Client: My nanobody covers a mostly helical, glutamate-rich face of a bacterial protein, putative 2'-deoxynucleoside 5'-phosphate N-hydrolase 1.

The target sequence: MKIYFCGSIAGGRKFVDSYKQIVDHLKQAGHEVLSEHIVKDDIFEWEKKFSPEEIYTRDVEMLDEAEAVIAEVSNPSLGVGYEICYAEKRGVPVLCLYQEGLFVSRMITGNTAENVRIETYRDIDELKKLVDQFLDYKEW

The starting nanobody: QVQLVESGGGLVQAGGSLRLSCAASGFTSRLYYTAWYRQAPGKEREWVAAISGSGRFIKYADSVKGRFTISRDNAKNTVYLQMNSLKPEDTAVYYCYVFSGLDYWGQGTQVTVSA

Modelled complex:
Amino acid sequence: MKIYFCGSIAGGRKFVDSYKQIVDHLKQAGHEVLSEHIVKDDIFEWEKKFSPEEIYTRDVEMLDEAEAVIAEVSNPSLGVGYEICYAEKRGVPVLCLYQEGLFVSRMITGNTAENVRIETYRDIDELKKLVDQFLDYKEW
Amino acid sequence: QVQLVESGGGLVQAGGSLRLSCAASGFTSRLYYTAWYRQAPGKEREWVAAISGSGRFIKYADSVKGRFTISRDNAKNTVYLQMNSLKPEDTAVYYCYVFSGLDYWGQGTQVTVSA
């Protein structure tokens, strides 16, 4: 399955270990992660070679090919919020994940779209189970 | 397992034309961004032209606008750079760059434009 993963870049990298665990888990399950670059340790330096327009176009074309979207929203990010809304309106399955106990915008946690799932996780094992349950759900 | 192979470089007189090709193989996803870069001796690698996976976004460096045309053939998974009205300052090694989940670089093809 072609999956677009969303995680914070400009908003901070506090949860990058969770991003890596999700991406690695998806790849080990045989999925294609379109946005694998998001987990690069040098992501800020790496992205400097692109203009804003190039990043926007590249990422939107990946979102257009995605069969599902998984977003880690623990760290606030305007870009992640944009990508979630884009995917929701495109009608693909969307999973939003955040660490239990954090405040996340009600524009995310209050989303009632039938193709959007909002879940909290306490640890990496629960995170992986939620990803598997989301991808195995057949009513999409 | 992924591979980028540039071809079409060579020696040409000023005012001449060359067509560069970048053949991509082993990719399972679309090439969401493809660009040509060039590097002259003793200079830093510079961006020349880019095309998106759909072909809807195309952009050129000011130094090549009106002379170079980037295009793609998705059936062949190949990106082209048509270079017209070549100048001695276009002399460089031309590199294909592809983004598809990660970034990938070709090994480069030499273009030499004689006066």

How do they meet?

Consultant: All structures and binding outcomes here are computed, not measured. Numbering runs sequentially along each chain. CDR1 reaches from target E32 to E65 and E54, CDR2 sits at target E61, and CDR3 lies against target H37, W46, K49 and F50.

Client: Binder S52, in CDR2, hydrogen-bonds to target E61. Does S52R reduce binding?

Consultant: Yes, predicted binding falls sharply. No reliable pose emerges. Arginine suits an acidic surface in principle, but may be too long for this spot.

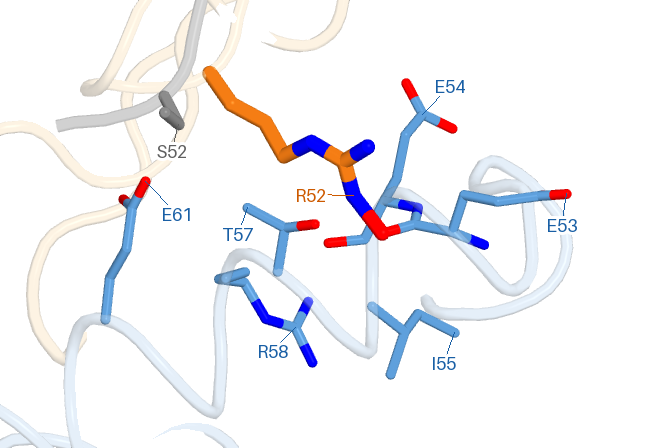
S52R near target E54, T57, R58 and E61, with the old side chain gray, the new one orange and target residues blue. Here and below, any dashes link polar atoms that lie close in one sampled model; only those that persist from model to model count as bonds in the text.

Client: Suppose S52Y replaces that same hydrogen-bonding serine. What happens?

Consultant: Predicted binding decreases greatly, and the pose is uncertain. Tyrosine keeps a hydroxyl, but its rigid ring probably holds it too far out to stand in for serine's.

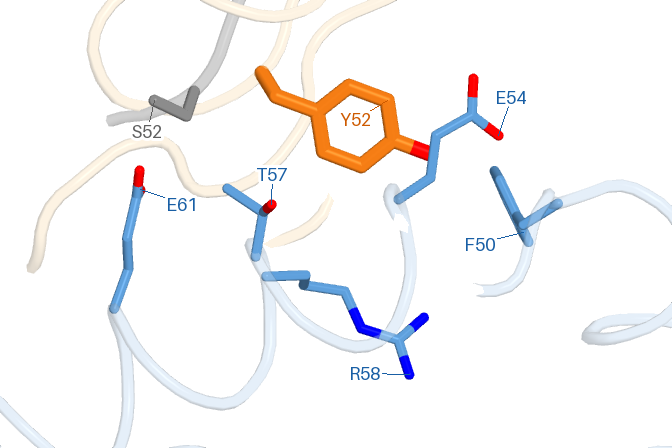
S52Y near target F50, E54, T57, R58 and E61.

Client: In CDR1, binder T28 hydrogen-bonds to target E32. Is T28N beneficial, detrimental or neutral?

Consultant: Strongly detrimental in the prediction. The mutant has no dependable pose. Asparagine can also donate a hydrogen bond, so the contacts don't explain so large a loss.

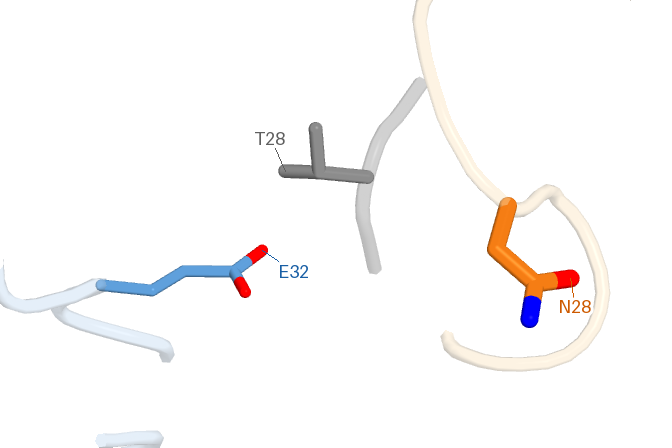
T28N laid onto the earlier design's pose, beside target E32.

Client: Binder Y32 rests against target L34, E61, M62 and E65. In CDR3, F99 touches target H37, W46, R58 and M62, while D103 hydrogen-bonds to target W46 and forms a salt bridge with K49. Would Y32D/F99Q/D103L bind more weakly or more strongly than the parent sequence?

Consultant: Much more weakly, the model suggests, with no settled pose. The mutant removes two aromatic rings and a salt bridge and puts an acid near glutamates. Any of these could contribute.

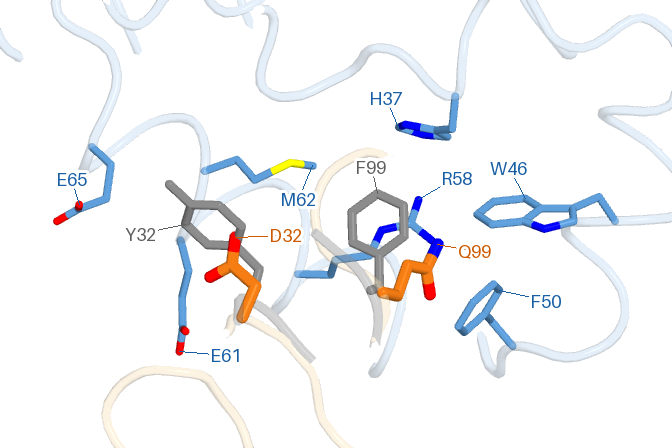
F99Q and Y32D laid onto the earlier design's pose, among target H37, W46, R58, E61, M62 and E65.

Client: Take binder Y32, with those same neighbors, and A50 in CDR2, which only grazes target E54. Does Y32W/A50G reduce binding?

Consultant: Yes, it is predicted to. The pose is unresolved. Tryptophan may crowd the site, or glycine may loosen CDR2, and the pair doesn't tell us which.

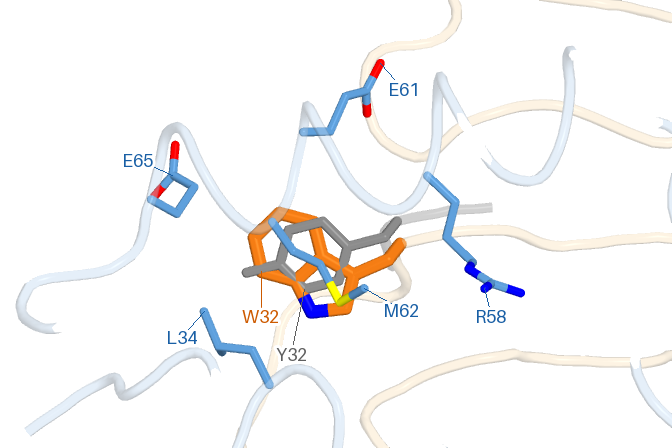
Y32W near target L34, R58, E61, M62 and E65.

Client: Binder G101, in CDR3, makes a backbone-to-backbone hydrogen bond with target H37. What happens with G101A?

Consultant: Computed binding drops steeply, and no convincing complex forms. In this pose, the close backbone approach may depend on glycine's flexibility or lack of a side chain.

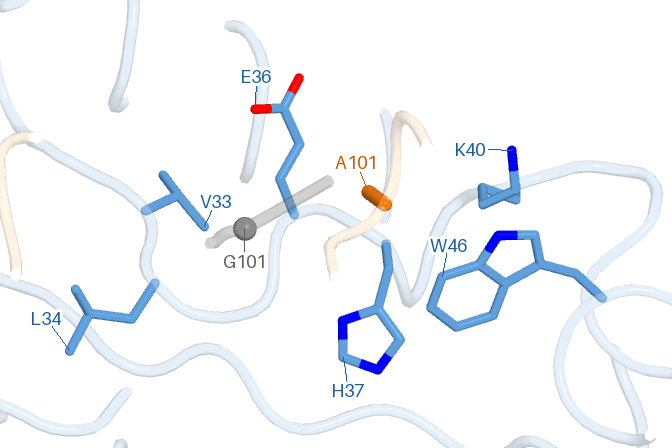
G101A laid onto the earlier design's pose, near target L34, E36, H37 and W46.

Client: Which label fits G101D, at that same backbone contact?

Consultant: Detrimental, by a wide predicted margin. Again the pose is uncertain. Aspartate could disturb the backbone contact while bringing negative charge close to target E36.

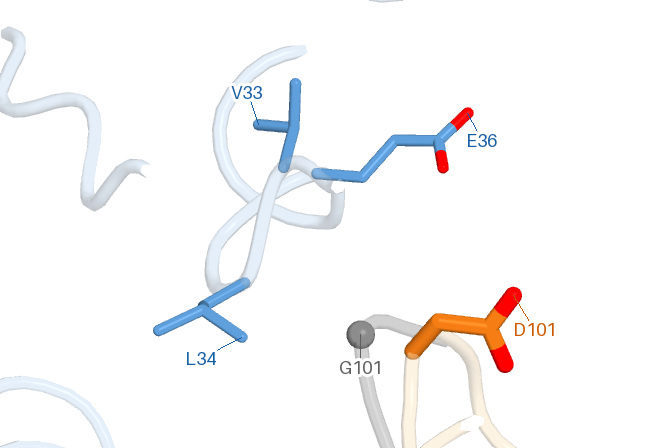
G101D near target V33, L34 and E36.

Client: Back to binder S52 and its bond to target E61. Would S52L be weaker or stronger?

Consultant: Probably neither, as predicted binding is roughly equal. Leucine gives up the hydrogen bond but lies against target E54 and T57. Binder T28 and R30 gain backbone bonds to target K2 and E65, while binder S29, Y32 and Y33 each lose a contact. The trades seem to cancel, so this position can accept some bulk, though apparently not arginine's or tyrosine's. The parent sequence keeps serine.

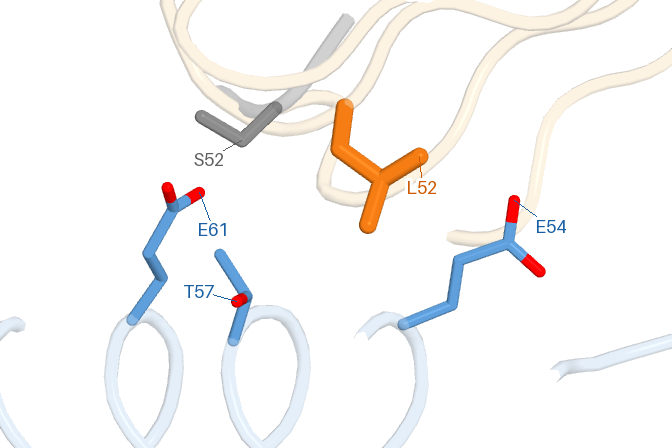
S52L beside target E54, T57 and E61.

Client: Binder L102, in CDR3, leans on target E36. Does L102Y reduce binding?

Consultant: Yes, modelled binding declines. Without a trustworthy pose, I can only suggest that the larger ring fits poorly there.

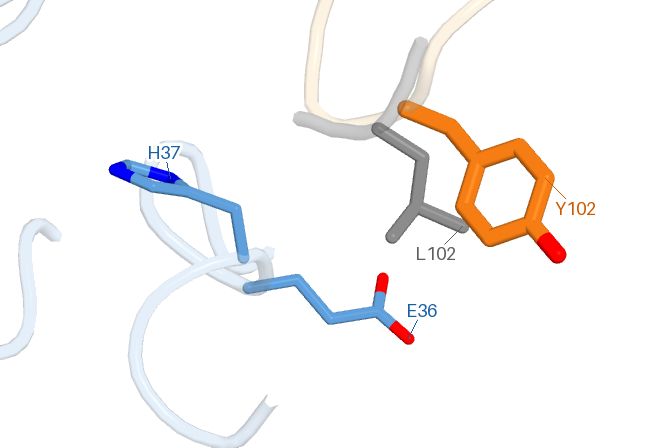
L102Y near target E36 and H37.

Client: Binder R30, in CDR1, forms a salt bridge with target E65, and the backbone of G53, in CDR2, bonds to target E61. What does R30S/G53A do?

Consultant: Predicted binding increases, and this mutant becomes the parent sequence. Binder S30 hydrogen-bonds to target E65 through both side chain and backbone, and A53 retains the bond to target E61. Serine may allow a closer fit, or alanine may steady CDR2, but neither can be credited alone.

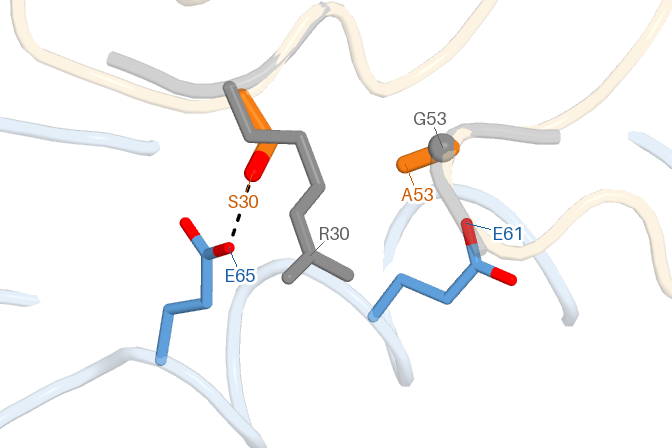
R30S and G53A with target E61 and E65.

Client: Binder Y97, at the base of CDR3, now sits against target F50. How would you label Y97S?

Consultant: Heavily detrimental, according to the model. No clear pose remains. Serine is probably too small to replace the ring's contact with the target's phenylalanine, so Y97 stays.

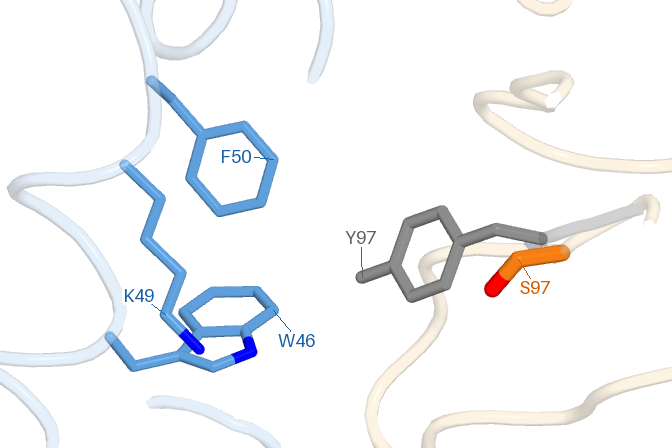
Y97S near target W46, K49 and F50.

Client: Binder S52 bonds to target E61, as does the backbone of A53. Is S52G/A53I weaker or stronger?

Consultant: Far weaker, by prediction, and its placement is unreliable. Glycine offers neither serine's hydroxyl nor leucine's packing, and branched isoleucine might distort the turn. Their effects can't be separated.

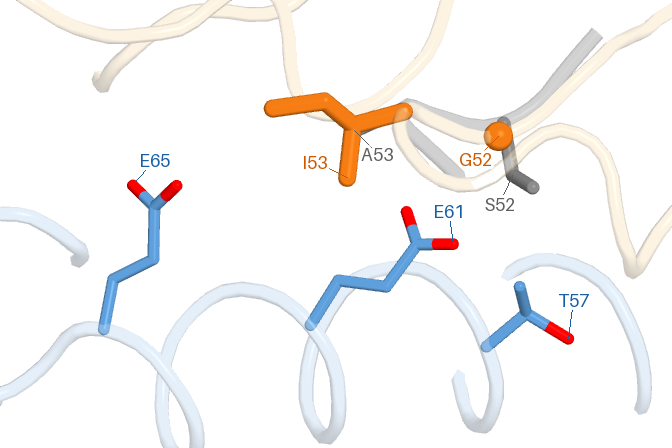
A53I and S52G near target T57, E61 and E65.

Client: In CDR3, binder F99 touches target H37, W46, R58 and M62, G101 bonds to the backbone of target H37, and L102 meets target E36. Does F99L/G101R/L102N reduce binding?

Consultant: No, it increases predicted binding, and all three replacements enter the parent sequence. The pose shifts. Binder L99 lies against target F50, E54 and R58, and N102 against target W46. Binder R101 forms salt bridges with target E32 and E36 and bonds to the backbone of target V33. Binder T28 and S29 each lose a bond to target E32, and binder Y33 trades target F50 for T57.

Position 101 evidently can carry a side chain in this arrangement. Arginine complements the nearby acids as alanine and aspartate cannot, though the gain belongs to the three replacements together.

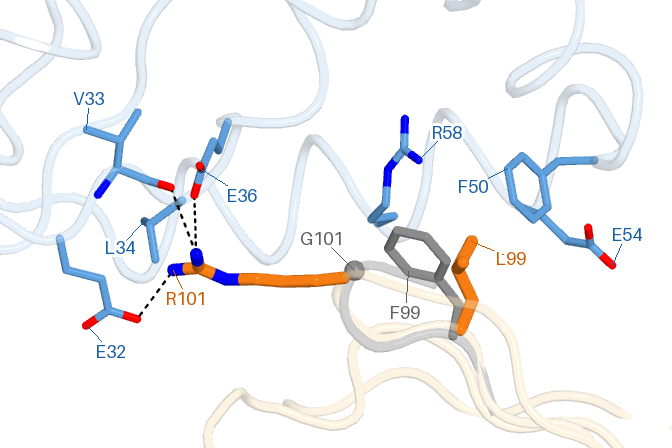
F99L and G101R, with the old binder laid onto the new pose, near target E32, V33, E36, F50, E54 and R58.

Client: Binder S30 bonds to target E65, binder Y33 in CDR1 rests on target E54 and T57, and binder D103 pairs with target K49 and touches F50. What happens with S30R/Y33W/D103E?

Consultant: Expected binding decreases markedly, with no credible pose. All three side chains grow, which may crowd the interface. Glutamate keeps the charge but could misplace it. No single cause stands out.

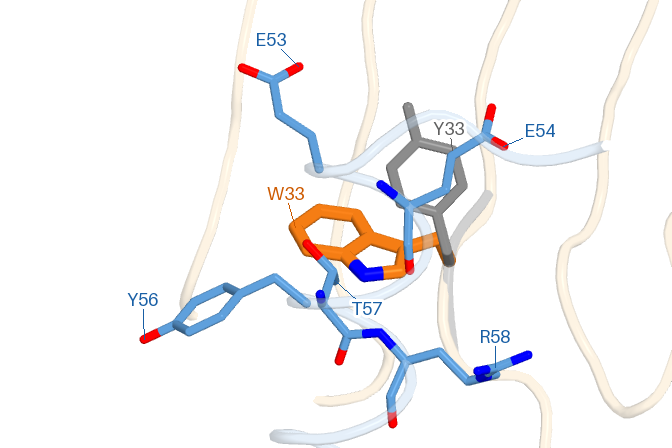
Y33W laid onto the earlier design's pose, near target E53, E54, T57 and R58.

Client: Binder Y33 still rests on target E54 and T57, and binder S54, in CDR2, bonds to target E61 through side chain and backbone. Which label goes on Y33T/S54L?

Consultant: Severely detrimental, as modelled, so the parent sequence stands. The nanobody adopts a different pose, where T33 only brushes target R58. Binder L54 keeps the backbone bond and lies against target E61 and E65. Losing the ring, the serine hydroxyl or both plausibly accounts for the drop.

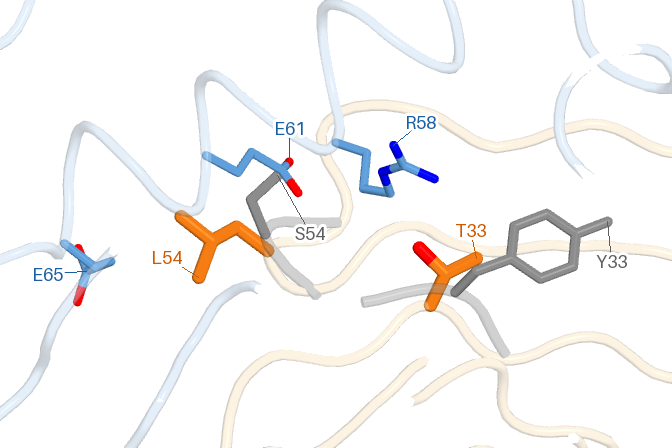
S54L and Y33T, with the old binder laid onto the new pose, near target R58, E61 and E65.

Client: In the present parent sequence, Y97 lies against target E54. Would Y97F be weaker or stronger?

Consultant: Much stronger, the model indicates, and it is carried forward. Binder F97 sits against target F50. Binder L99 gains contact with target W46, and D103 a hydrogen bond to it. Binder R101 adds packing against target E32 but loses its bond to target V33. Given the serine result, the ring seems to be what matters, and shedding the hydroxyl may let it settle into the aromatic patch.

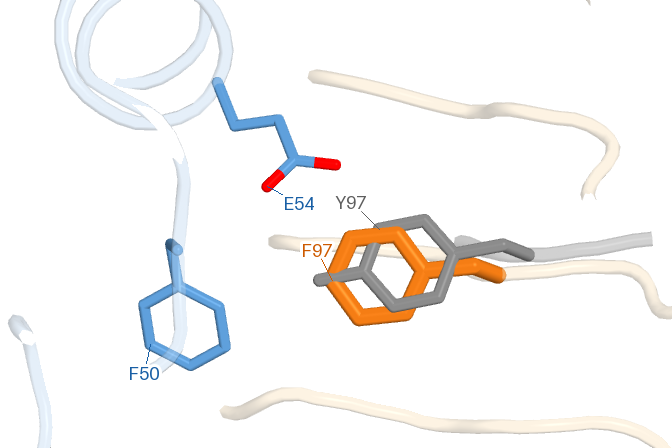
Y97F with target F50 and E54.

Client: Which design is best overall?

Consultant: That mutant, which carries R30S/G53A/Y97F/F99L/G101R/L102N. Its modelled interface is confident, and it is predicted to bind far better than the start.

Its sequence: QVQLVESGGGLVQAGGSLRLSCAASGFTSSLYYTAWYRQAPGKEREWVAAISASGRFIKYADSVKGRFTISRDNAKNTVYLQMNSLKPEDTAVYYCFVLSRNDYWGQGTQVTVSA

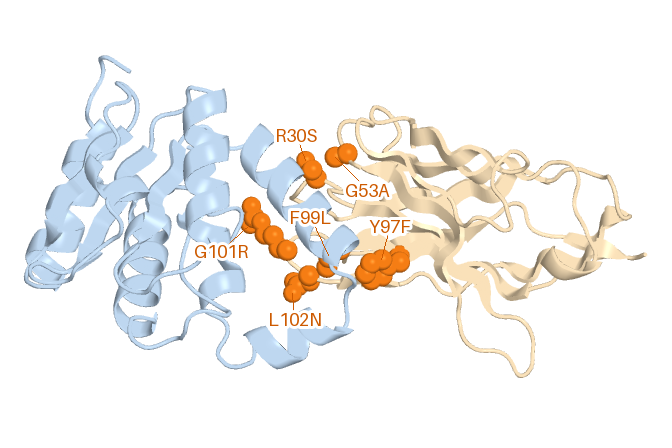
The whole final complex, with the target pale blue, the binder pale orange and side chains that differ from the start as orange spheres.

Client: What does this target want from a binder?

Consultant: The predictions favor hydrogen-bond donors along its acidic helix and nonpolar side chains at its aromatic patch. Binder S52, S54 and the A53 backbone converge on target E61, while binder S30 and Y32 bond to target E65. Binder Y32 and Y33 also lay their rings against that helix. At the patch, binder F97 meets target F50, and L99 meets both W46 and F50. The clearest single gain in predicted binding comes from phenylalanine at 97.

Complementary charges surround these contacts. Binder R101 pairs with target E32, D103 with target K49, R56 with target D64, and K59 with target E53.

The predictions disfavor arginine or tyrosine at binder position 52, asparagine at 28, serine at 97, and alanine, aspartate or similar isolated changes to the starting CDR3 tip: G101A, G101D and L102Y all fare worse there. Replacing Y32 or Y33 also looks risky, though that evidence comes only from combined replacements. Even on this acidic face, positive charge appears useful only where it fits.